The target is Elongin-B, with the sequence: MDVFLMIRRHKTTTIFMDAKESSTVFELKCIVEGIIKRQPEEQRLYKDDQLLNDGKTLGECGFTSQTARPQTPATVGLAFRADDTVEALLIEPFSSPRSFQM

The starting binder is a nanobody, numbered sequentially along its chain: QLQLVESGGGLVQAGGSMRLSCAASGTIGNYYMGWHRQAPGKQRELVARIFKDIIIYDDSVKGRFTISRDNTKNTVYLQMNSLKVEDTAVYYCAALVVDYSIGYNYERYWGQGTQVTVSS

In silico complex, binder last:
């Protein structure tokens, strides 16, 4: 089953693509590498605020063909490992009331 | 402890062809495998890589180079056709092994490299 994705990093990157629901997060990183020329180990992919595990399928991460559709693709957050320095993990454009009280 | 050994490099005239091999000490079936190259005075750059059915080439080699693998021999190949002087570099085989238990733990293994020299 196909899922339609918008892979987005802040204001700098937006990629529209489709993938299989059965594809793993690591497979998605490999496809993204071909577009942005950044190795999978440099990439971090997110659904909302949750970092996605490389070994999970997109379906296991909650991306389904019924919710990730061509006209309303699901958003996948993208950050790079270099973005880990201090402020790189903040998703400023989506700031609502904070839910990170851990 | 994955070990990678490249072979097949050497001297070739521009326009020629060459096939590089990378023998792995262990099973490589689902590994992210690739070729990188480093020309004198340049940074190491990705040339091609393969993971399952997903293949990526650097734009400078598309249509000329083909990456493939033979899982029964635990070997990855780079077929290089229509070679140019600018393809001259040390070519490195690389593998990326992912620790799925944590999701971020990557271990990259490199071969020692094989020299490819393209003469005009």
């Amino acid at each position: 089953m196909d899922v339609f994705l918008m892979i987005r990093r802040h204001k700098t990157t937006t990629i529209f693509m489709d993938a299989k629901e059965s594809s793993t997060v690591f497979e998605l990183k490999c496809i993204v590498e071909g577009i942005i020329k950044r190795q999978p180990e440099e990439q971090r992919l997110y659904k909302d605020d949750q970092l996605l595990n490389d070994g999970k399928t997109l379906g296991e991460c909650g991306f389904t063909s019924q919710t990730a559709r061509p006209q309303t693709p699901a958003t996948v957050g993208l950050a790079f490992r270099a973005d880990d320095t201090v402020e790189a993990l903040l998703i400023e454009p989506f700031s609502s009331p904070r839910s990170f009280q851990m | 402890q994955l070990q990678l050994v490249e072979s097949g490099g050497g001297l070739v005239q521009a326009g020629g062809s060459m096939r590089l091999s990378c023998a792995a000490s262990g099973t490589i079936g689902n590994y992210y495998m690739g070729w990188h190259r480093q020309a004198p005075g340049k940074q190491r750059e990705l040339v091609a890589r393969i993971f399952k059915d997903i293949i990526i080439y650097d734009d400078s080699v598309k249509g000329r180079f083909t990456i493939s693998r033979d899982n029964t021999k635990n070997t990855v190949y780079l077929q290089m056709n229509s070679l140019k002087v600018e393809d001259t570099a040390v070519y490195y085989c690389a593998a990326l092994v992912v620790d799925y238990s944590i999701g971020y733990n990557y271990e990259r293994y490199w071969g020692q490299g094989t020299q490819v020299t393209v003469s005009s």

All structures and effects on binding described here are computed rather than measured, and they may be mistaken.

## Step 1: Position 56

Mutating binder isoleucine 56 to asparagine, in CDR2, gives what is expected to be a far stronger binder. The starting design cannot be placed reliably on the target. In the variant, Asn56 lies against target Glu33 and hydrogen bonds to it, as well as to the backbone of target Cys30 and Gly34. An amide can both donate and accept hydrogen bonds, which an isoleucine side chain cannot, so it probably anchors CDR2 on this target helix. The variant becomes the parent sequence, the best design so far, on which further mutations are made.

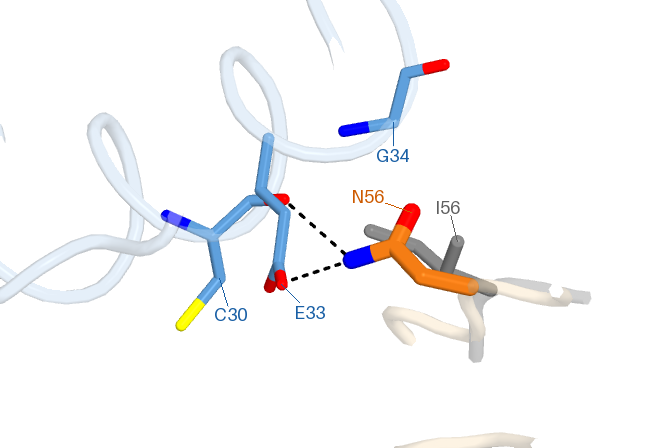
Binder isoleucine 56 (old side chain, gray) to asparagine (new side chain, orange), with target Cys30, Glu33 and Gly34 in blue. Throughout, dashed lines are the polar contacts of just the one model drawn; the text follows the consensus of the predictions, so the two can differ.

## Step 2: Positions 32 and 108

Tyrosine 32 to phenylalanine in CDR1 is paired with arginine 108 to lysine in CDR3. The result is expected to be a much weaker binder, and the parent sequence stays. Binder Tyr32 normally rests on target Phe26, Cys30, Glu33 and Pro40 and hydrogen bonds to Glu33, while binder Arg108 hydrogen bonds to target Gln39 and forms a salt bridge with Glu41. The variant has no dependable binding geometry. Either the missing hydroxyl or the missing guanidinium group could be responsible.

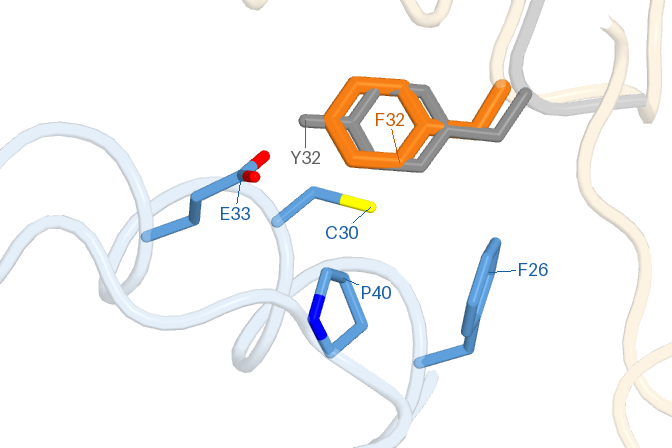
Binder tyrosine 32 to phenylalanine, beside target Phe26, Cys30, Glu33 and Pro40.

## Step 3: Positions 55 and 56

With isoleucine 55 to threonine and asparagine 56 to methionine, both in CDR2, the nanobody is expected to be a weaker binder, so neither is kept. Position 55 has no lasting target contact either way. Met56 still touches target Glu33 but lacks the asparagine's hydrogen bonds. The binder also shifts: its Ile54 leaves target Cys30, and its Arg49 gains a hydrogen bond to that residue's backbone. Losing the amide is the likelier cause, though the mutations are not separated.

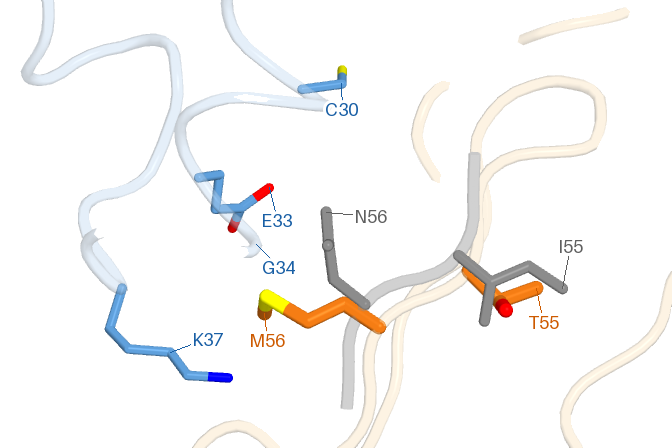
Binder asparagine 56 to methionine and isoleucine 55 to threonine, near target Cys30, Glu33, Gly34 and Lys37.

## Step 4: Position 49

Changing arginine 49 to leucine in CDR2 is expected to make a far weaker binder. Arg49 forms salt bridges with target Glu33 and Glu41, whereas the leucine variant yields no convincing complex. A shorter, uncharged side chain presumably leaves these carboxylates without an important partner. Arginine stays.

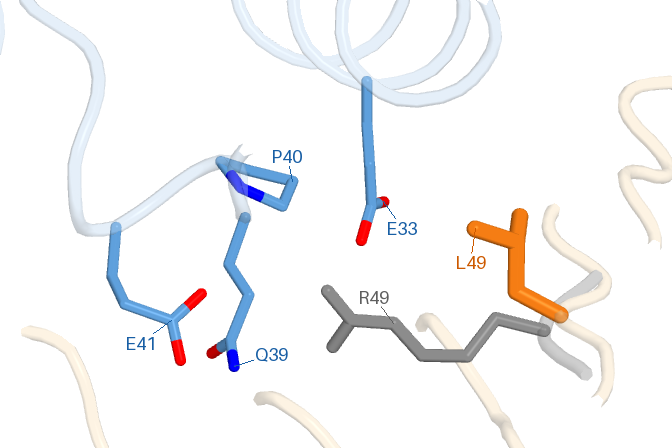
Binder arginine 49 to leucine, with target Glu33, Gln39, Pro40 and Glu41.

## Step 5: Position 32

Tyrosine 32 to valine, in CDR1, produces a design expected to be a much weaker binder, and it is dropped. The tyrosine spans target Phe26, Cys30 and Pro40 and hydrogen bonds to Glu33. With valine, the binder's placement becomes uncertain. This small, branched side chain probably cannot cover the same surface, and it has no polar tip to offer the glutamate.

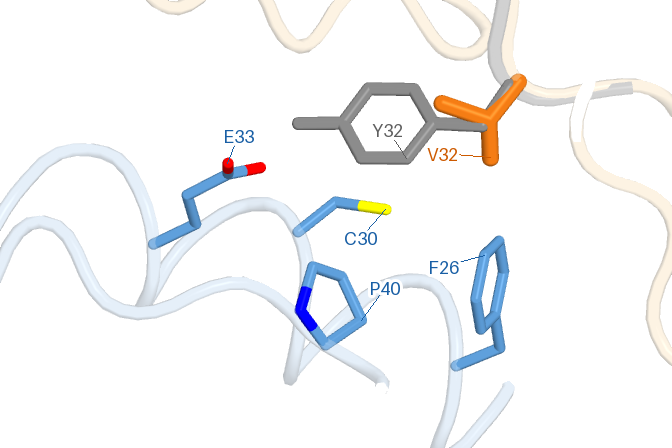
Binder tyrosine 32 to valine, overlaid on the parent pose, with target Phe26, Cys30, Glu33 and Pro40.

## Step 6: Positions 57 and 103

Tyrosine 57 to lysine in CDR2 comes with glycine 103 to serine in CDR3. This variant is expected to be a stronger binder, and both mutations enter the parent sequence. Position 57 only grazes target Lys37, before and after. Gly103 brushes target Asn53 and Asp54, while Ser103 holds no persistent contact at this stage. The contacts do not explain the gain, and neither mutation can be credited alone.

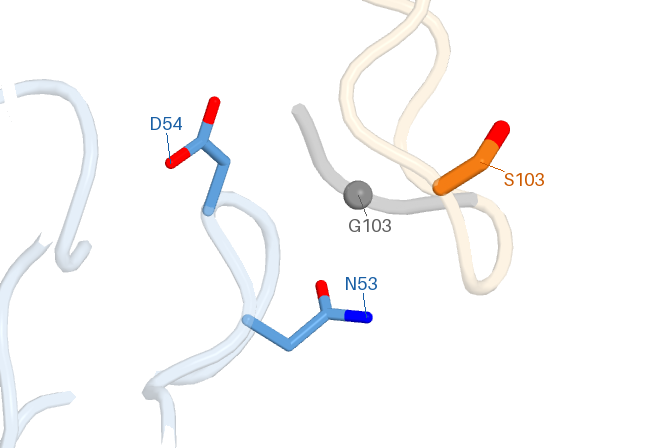
Binder glycine 103 to serine, near target Asn53 and Asp54.

## Step 7: Positions 96 and 104

Within CDR3, leucine 96 to valine and tyrosine 104 to tryptophan together leave expected binding about the same. Val96 keeps the leucine's contact with target Glu41 but loses Phe26. Tyr104 lies on target Leu51 and Asp54 and hydrogen bonds to the Leu52 backbone, whereas Trp104 lies against target Glu42, Gln43, Arg44 and Arg81. The new packing may offset what is lost. The parent sequence is retained.

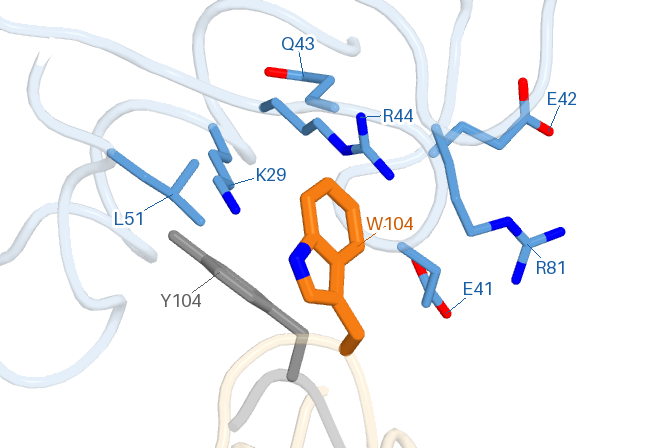
Binder tyrosine 104 to tryptophan, with target residues including Glu42, Gln43, Arg44, Leu51 and Arg81.

## Step 8: Positions 52 and 100

Combining lysine 52 to aspartate in CDR2 with tyrosine 100 to tryptophan in CDR3 is expected to give a far weaker binder, so both are discarded. In the parent sequence, Lys52 lies along target Glu27 and forms a salt bridge with it, and Tyr100 rests on target Asp54 and Gly55. No trustworthy arrangement emerges for the variant. Repulsion between the new aspartate and target Glu27 is plausible, although the bulkier tryptophan may also contribute.

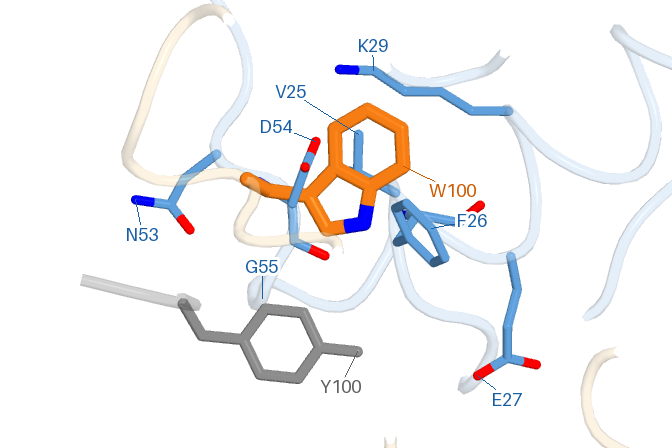
Binder tyrosine 100 to tryptophan, overlaid on the parent pose, with target residues including Phe26, Asp54 and Gly55.

## Step 9: Position 56

Reverting asparagine 56 to isoleucine in CDR2 gives a design expected to be a weaker binder. Ile56 sits against target Cys30 and Gly34, but the hydrogen bonds to their backbone and to Glu33 disappear. Binder Lys52 also loses its packing against target Glu27. As the methionine variant suggests too, nonpolar contact seems a poor substitute for hydrogen bonding here. Asn56 remains.

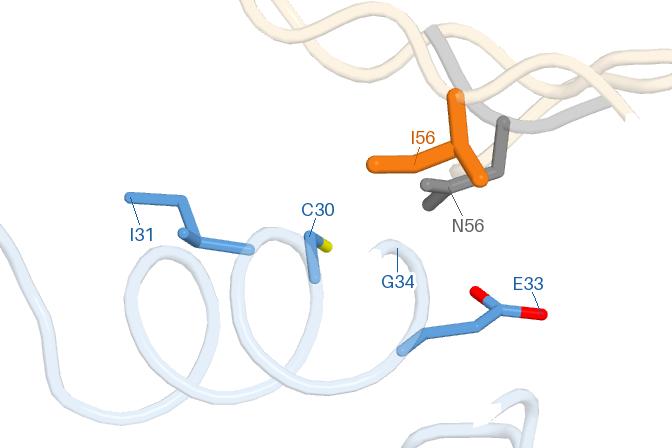
Binder asparagine 56 to isoleucine, beside target Cys30, Ile31, Glu33 and Gly34.

## Step 10: Position 104

After mutation of tyrosine 104 to asparagine in CDR3, the design is expected to be neither a stronger nor a weaker binder. The tyrosine's contacts with target Leu51, Leu52 and Asp54 give way to a hydrogen bond with target Lys29. This position apparently has several ways to meet the target and does not need a ring. The parent sequence keeps Tyr104.

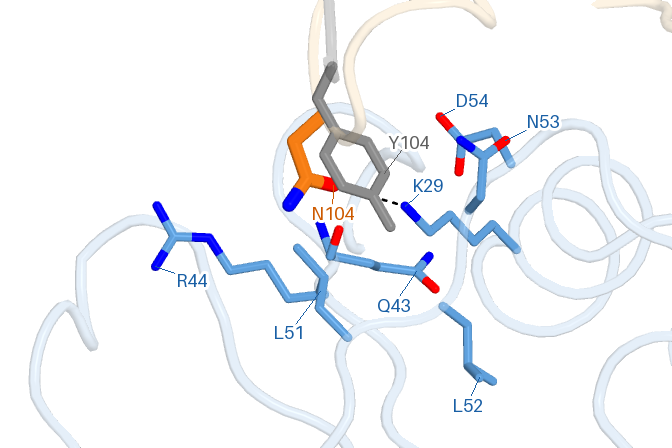
Binder tyrosine 104 to asparagine, with target residues including Lys29, Leu51, Leu52 and Asp54.

## Step 11: Position 31

Tyrosine 31 to valine, in CDR1, is expected to yield a stronger binder and joins the parent sequence. Neither side chain stays in contact with the target, but CDR3 changes its grip. Binder Tyr100 gains a hydrogen bond to target Thr24 and packing against Phe26. Meanwhile, binder Leu96 leaves target Phe26, and binder Tyr106 loses its hydrogen bond to target Lys29. The benefit appears indirect, perhaps because a smaller residue lets the loops settle differently.

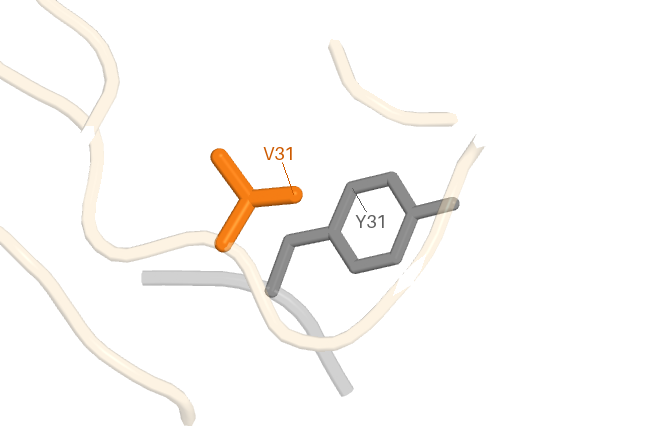
Binder tyrosine 31 to valine, with no target residue near enough to show.

## Step 12: Position 103

Returning serine 103 to glycine in CDR3 is expected to make a weaker binder, so serine stays. In the current parent sequence, Ser103 rests against target Asn53 and hydrogen bonds to the Asp54 backbone. Glycine only skims those residues, and binder Tyr100 loses its hydrogen bond to target Thr24 and its contact with Phe26. Serine may help both by hydrogen bonding and by making the loop less flexible.

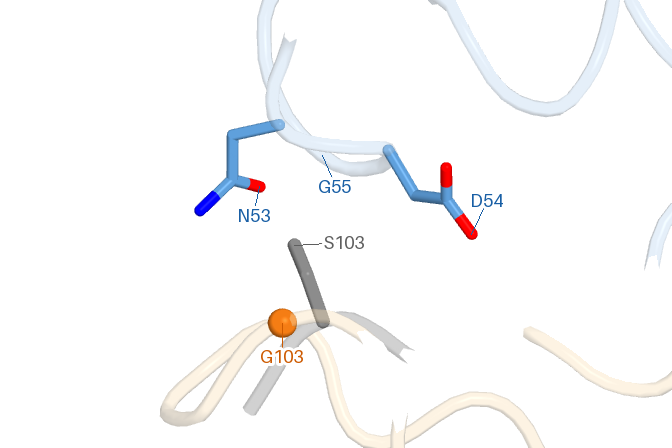
Binder serine 103 to glycine, near target Asn53, Asp54 and Gly55.

## Step 13: Position 49

The variant carrying arginine 49 to lysine in CDR2 is expected to bind about as well as the parent sequence, which is kept. Lys49 preserves the salt bridge with target Glu33 but not the one with Glu41. Binder Tyr100 also gives up its hydrogen bond to target Thr24 and its packing against Phe26. Set beside the leucine result, this suggests that the main requirement is a positive charge near target Glu33.

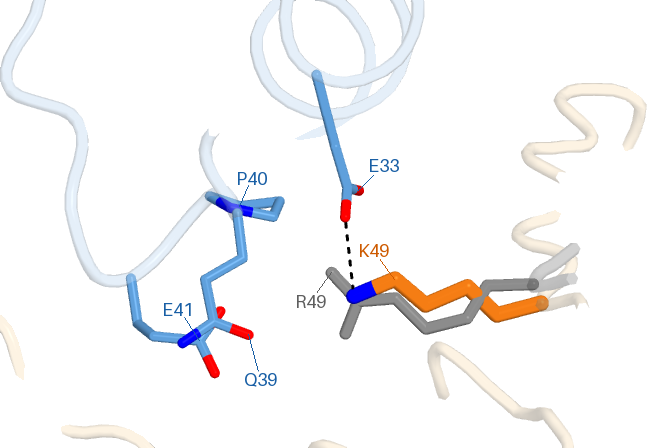
Binder arginine 49 to lysine, with target Glu33, Gln39, Pro40 and Glu41.

## Step 14: Position 100

Mutating tyrosine 100 to aspartate in CDR3 makes little difference to expected binding and is not carried forward. Tyr100 covers target Thr24, Phe26, Asp54 and Gly55 and hydrogen bonds to Thr24, while Asp100 scarcely reaches target Asn53 and Gly55. Other residues may compensate: binder Leu96 regains target Phe26, and binder Ser103 and Tyr106 hydrogen bond to the target's Leu52 backbone and Lys29, respectively. A residue with extensive contacts can still be replaceable.

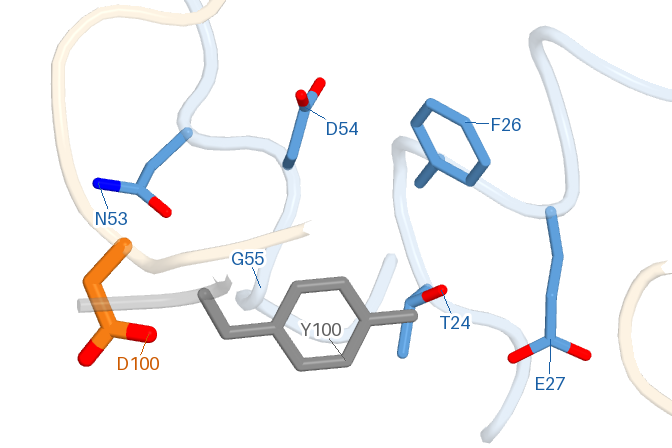
Binder tyrosine 100 to aspartate, with target residues including Thr24, Phe26, Asn53 and Gly55.

## Step 15: Positions 54 and 104

Isoleucine 54 to glutamate in CDR2 accompanies tyrosine 104 to tryptophan in CDR3. A much weaker binder is expected, and neither is adopted. Ile54 nestles against target Glu27, Cys30 and Ile31, while Tyr104 meets target Leu51 and the Leu52 backbone. The variant finds no well-defined position on the target. Since Trp104 is tolerated in step 7, suspicion falls on the glutamate, which would bring negative charge to a partly nonpolar patch beside target Glu27, but it is not tested alone.

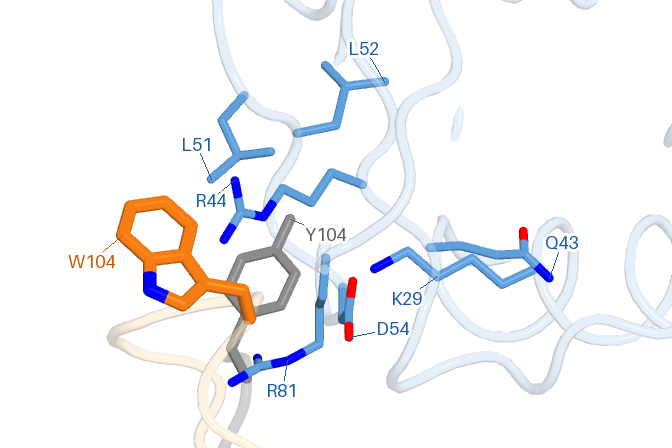
Binder tyrosine 104 to tryptophan, with target residues including Gln43, Arg44, Leu51 and Leu52.

## Step 16: Positions 100 and 108

With tyrosine 100 to phenylalanine and arginine 108 to tyrosine, both in CDR3, the design is expected to be a far weaker binder and is set aside. In the parent sequence, Tyr100 hydrogen bonds to target Thr24, and Arg108 forms a salt bridge with target Glu41. The variant's complex is too uncertain for contacts to be read. Because position 100 tolerates aspartate, losing the charge at 108 is the more probable cause, though the pair cannot prove it.

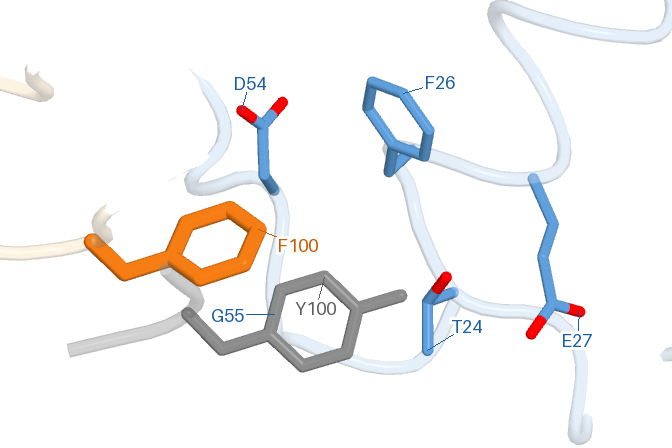
Binder tyrosine 100 to phenylalanine, overlaid on the parent pose, with target Thr24, Phe26, Glu27, Asp54 and Gly55.

## Step 17: Position 32

Changing tyrosine 32 to methionine in CDR1 is expected to produce a much weaker binder, so tyrosine stays. Met32 still lies on target Phe26, Cys30 and Pro40, but neither touches nor hydrogen bonds to Glu33. Binder Tyr100 also loses its hydrogen bond to target Thr24 and its contact with Phe26. New contacts from binder Arg49, Val98 and Ser103 to target Gln39, Asp54 and Leu52, respectively, evidently do not compensate. Every replacement tried here lacks the tyrosine hydroxyl, which suggests that its bond to target Glu33 matters.

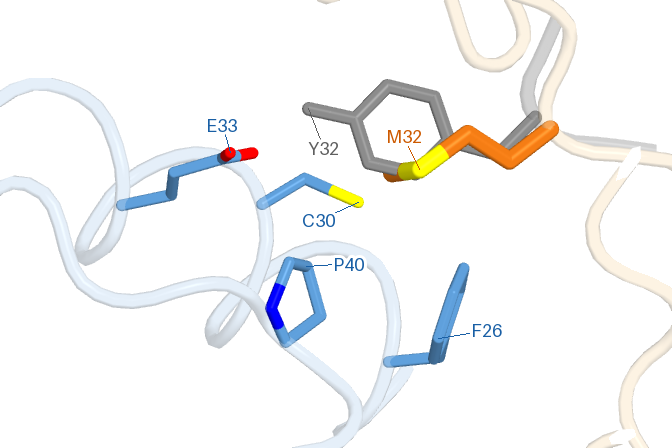
Binder tyrosine 32 to methionine, beside target Phe26, Cys30, Glu33 and Pro40.

## Step 18: Position 106

Tyrosine 106 to valine, in CDR3, gives what is expected to be a far weaker binder, and the parent sequence stands. Tyr106 presses against target Phe26 and Glu41 and hydrogen bonds to Asp54. The valine variant has no reliable fit, probably because a short aliphatic group can neither span these residues nor supply the hydrogen bond.

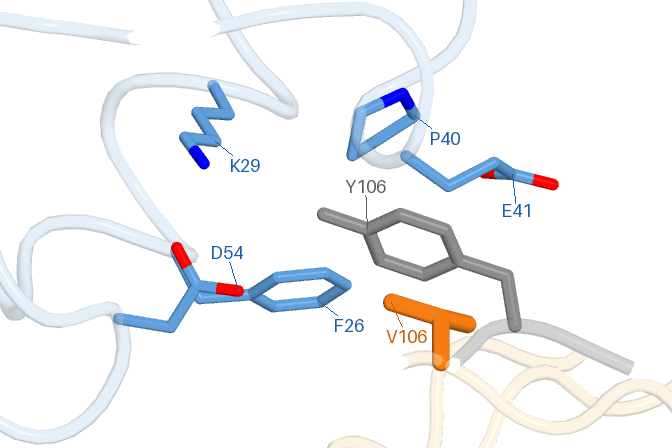
Binder tyrosine 106 to valine, with target Phe26, Lys29, Pro40, Glu41 and Asp54.

## Step 19: Position 52

Mutating lysine 52 to histidine in CDR2 is expected to give a binder of similar strength, and lysine is retained. His52 stays against target Glu27, with a hydrogen bond replacing the salt bridge. Binder Tyr106 gains a hydrogen bond to target Lys29, while binder Tyr100 leaves target Phe26. A hydrogen-bonding partner for this glutamate seems sufficient, even without a full positive charge.

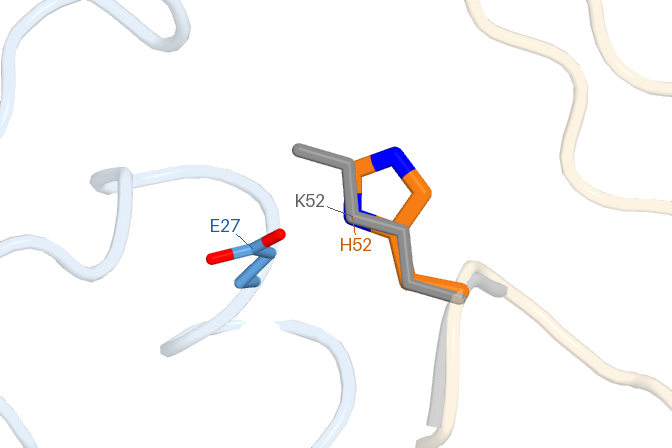
Binder lysine 52 to histidine, next to target Glu27.

## What the predictions favor

The best design overall is the parent sequence from step 11, expected to be a far stronger binder than the start, although confidence in its modelled interface is only moderate. It carries tyrosine 31 to valine, isoleucine 56 to asparagine, tyrosine 57 to lysine and glycine 103 to serine.

Its sequence is: QLQLVESGGGLVQAGGSMRLSCAASGTIGNVYMGWHRQAPGKQRELVARIFKDIINKDDSVKGRFTISRDNTKNTVYLQMNSLKVEDTAVYYCAALVVDYSISYNYERYWGQGTQVTVSS

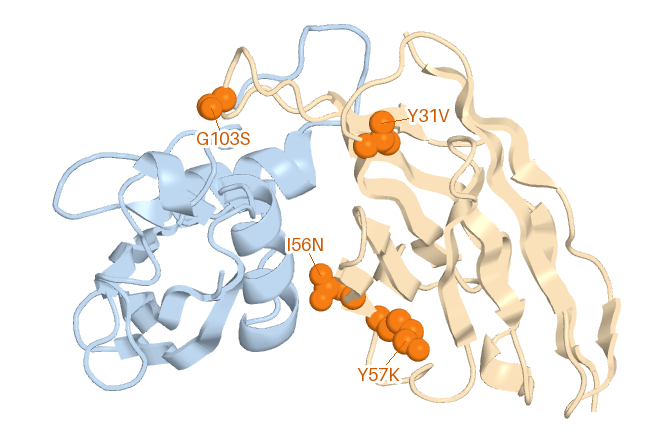
The whole final complex, with the target pale blue, the binder pale orange and side chains that differ from the start as orange spheres.

The predictions favor a binder that covers the nonpolar surface around target Phe26 and Cys30 while giving the surrounding acidic residues polar or positive partners. Target Glu33 appears central, and is best served by a tyrosine at binder position 32, a positive residue at 49 and an asparagine at 56 that also reaches the helix backbone. Binder Phe51, Ile54 and Val98 supply nonpolar packing, and lysine or histidine at 52 partners target Glu27.

In CDR3, the predictions favor tyrosine at 106, serine over glycine at 103 and, less certainly, arginine at 108 facing target Glu41. Positions 100 and 104 allow more variety, and outside the contact surface valine is preferred to tyrosine at CDR1 position 31. The substitutions to avoid are nonpolar replacements at binder positions 32, 49 and 56, a small aliphatic residue at 106 and, on the evidence of paired mutations, acidic residues at 52 or 54 beside target Glu27.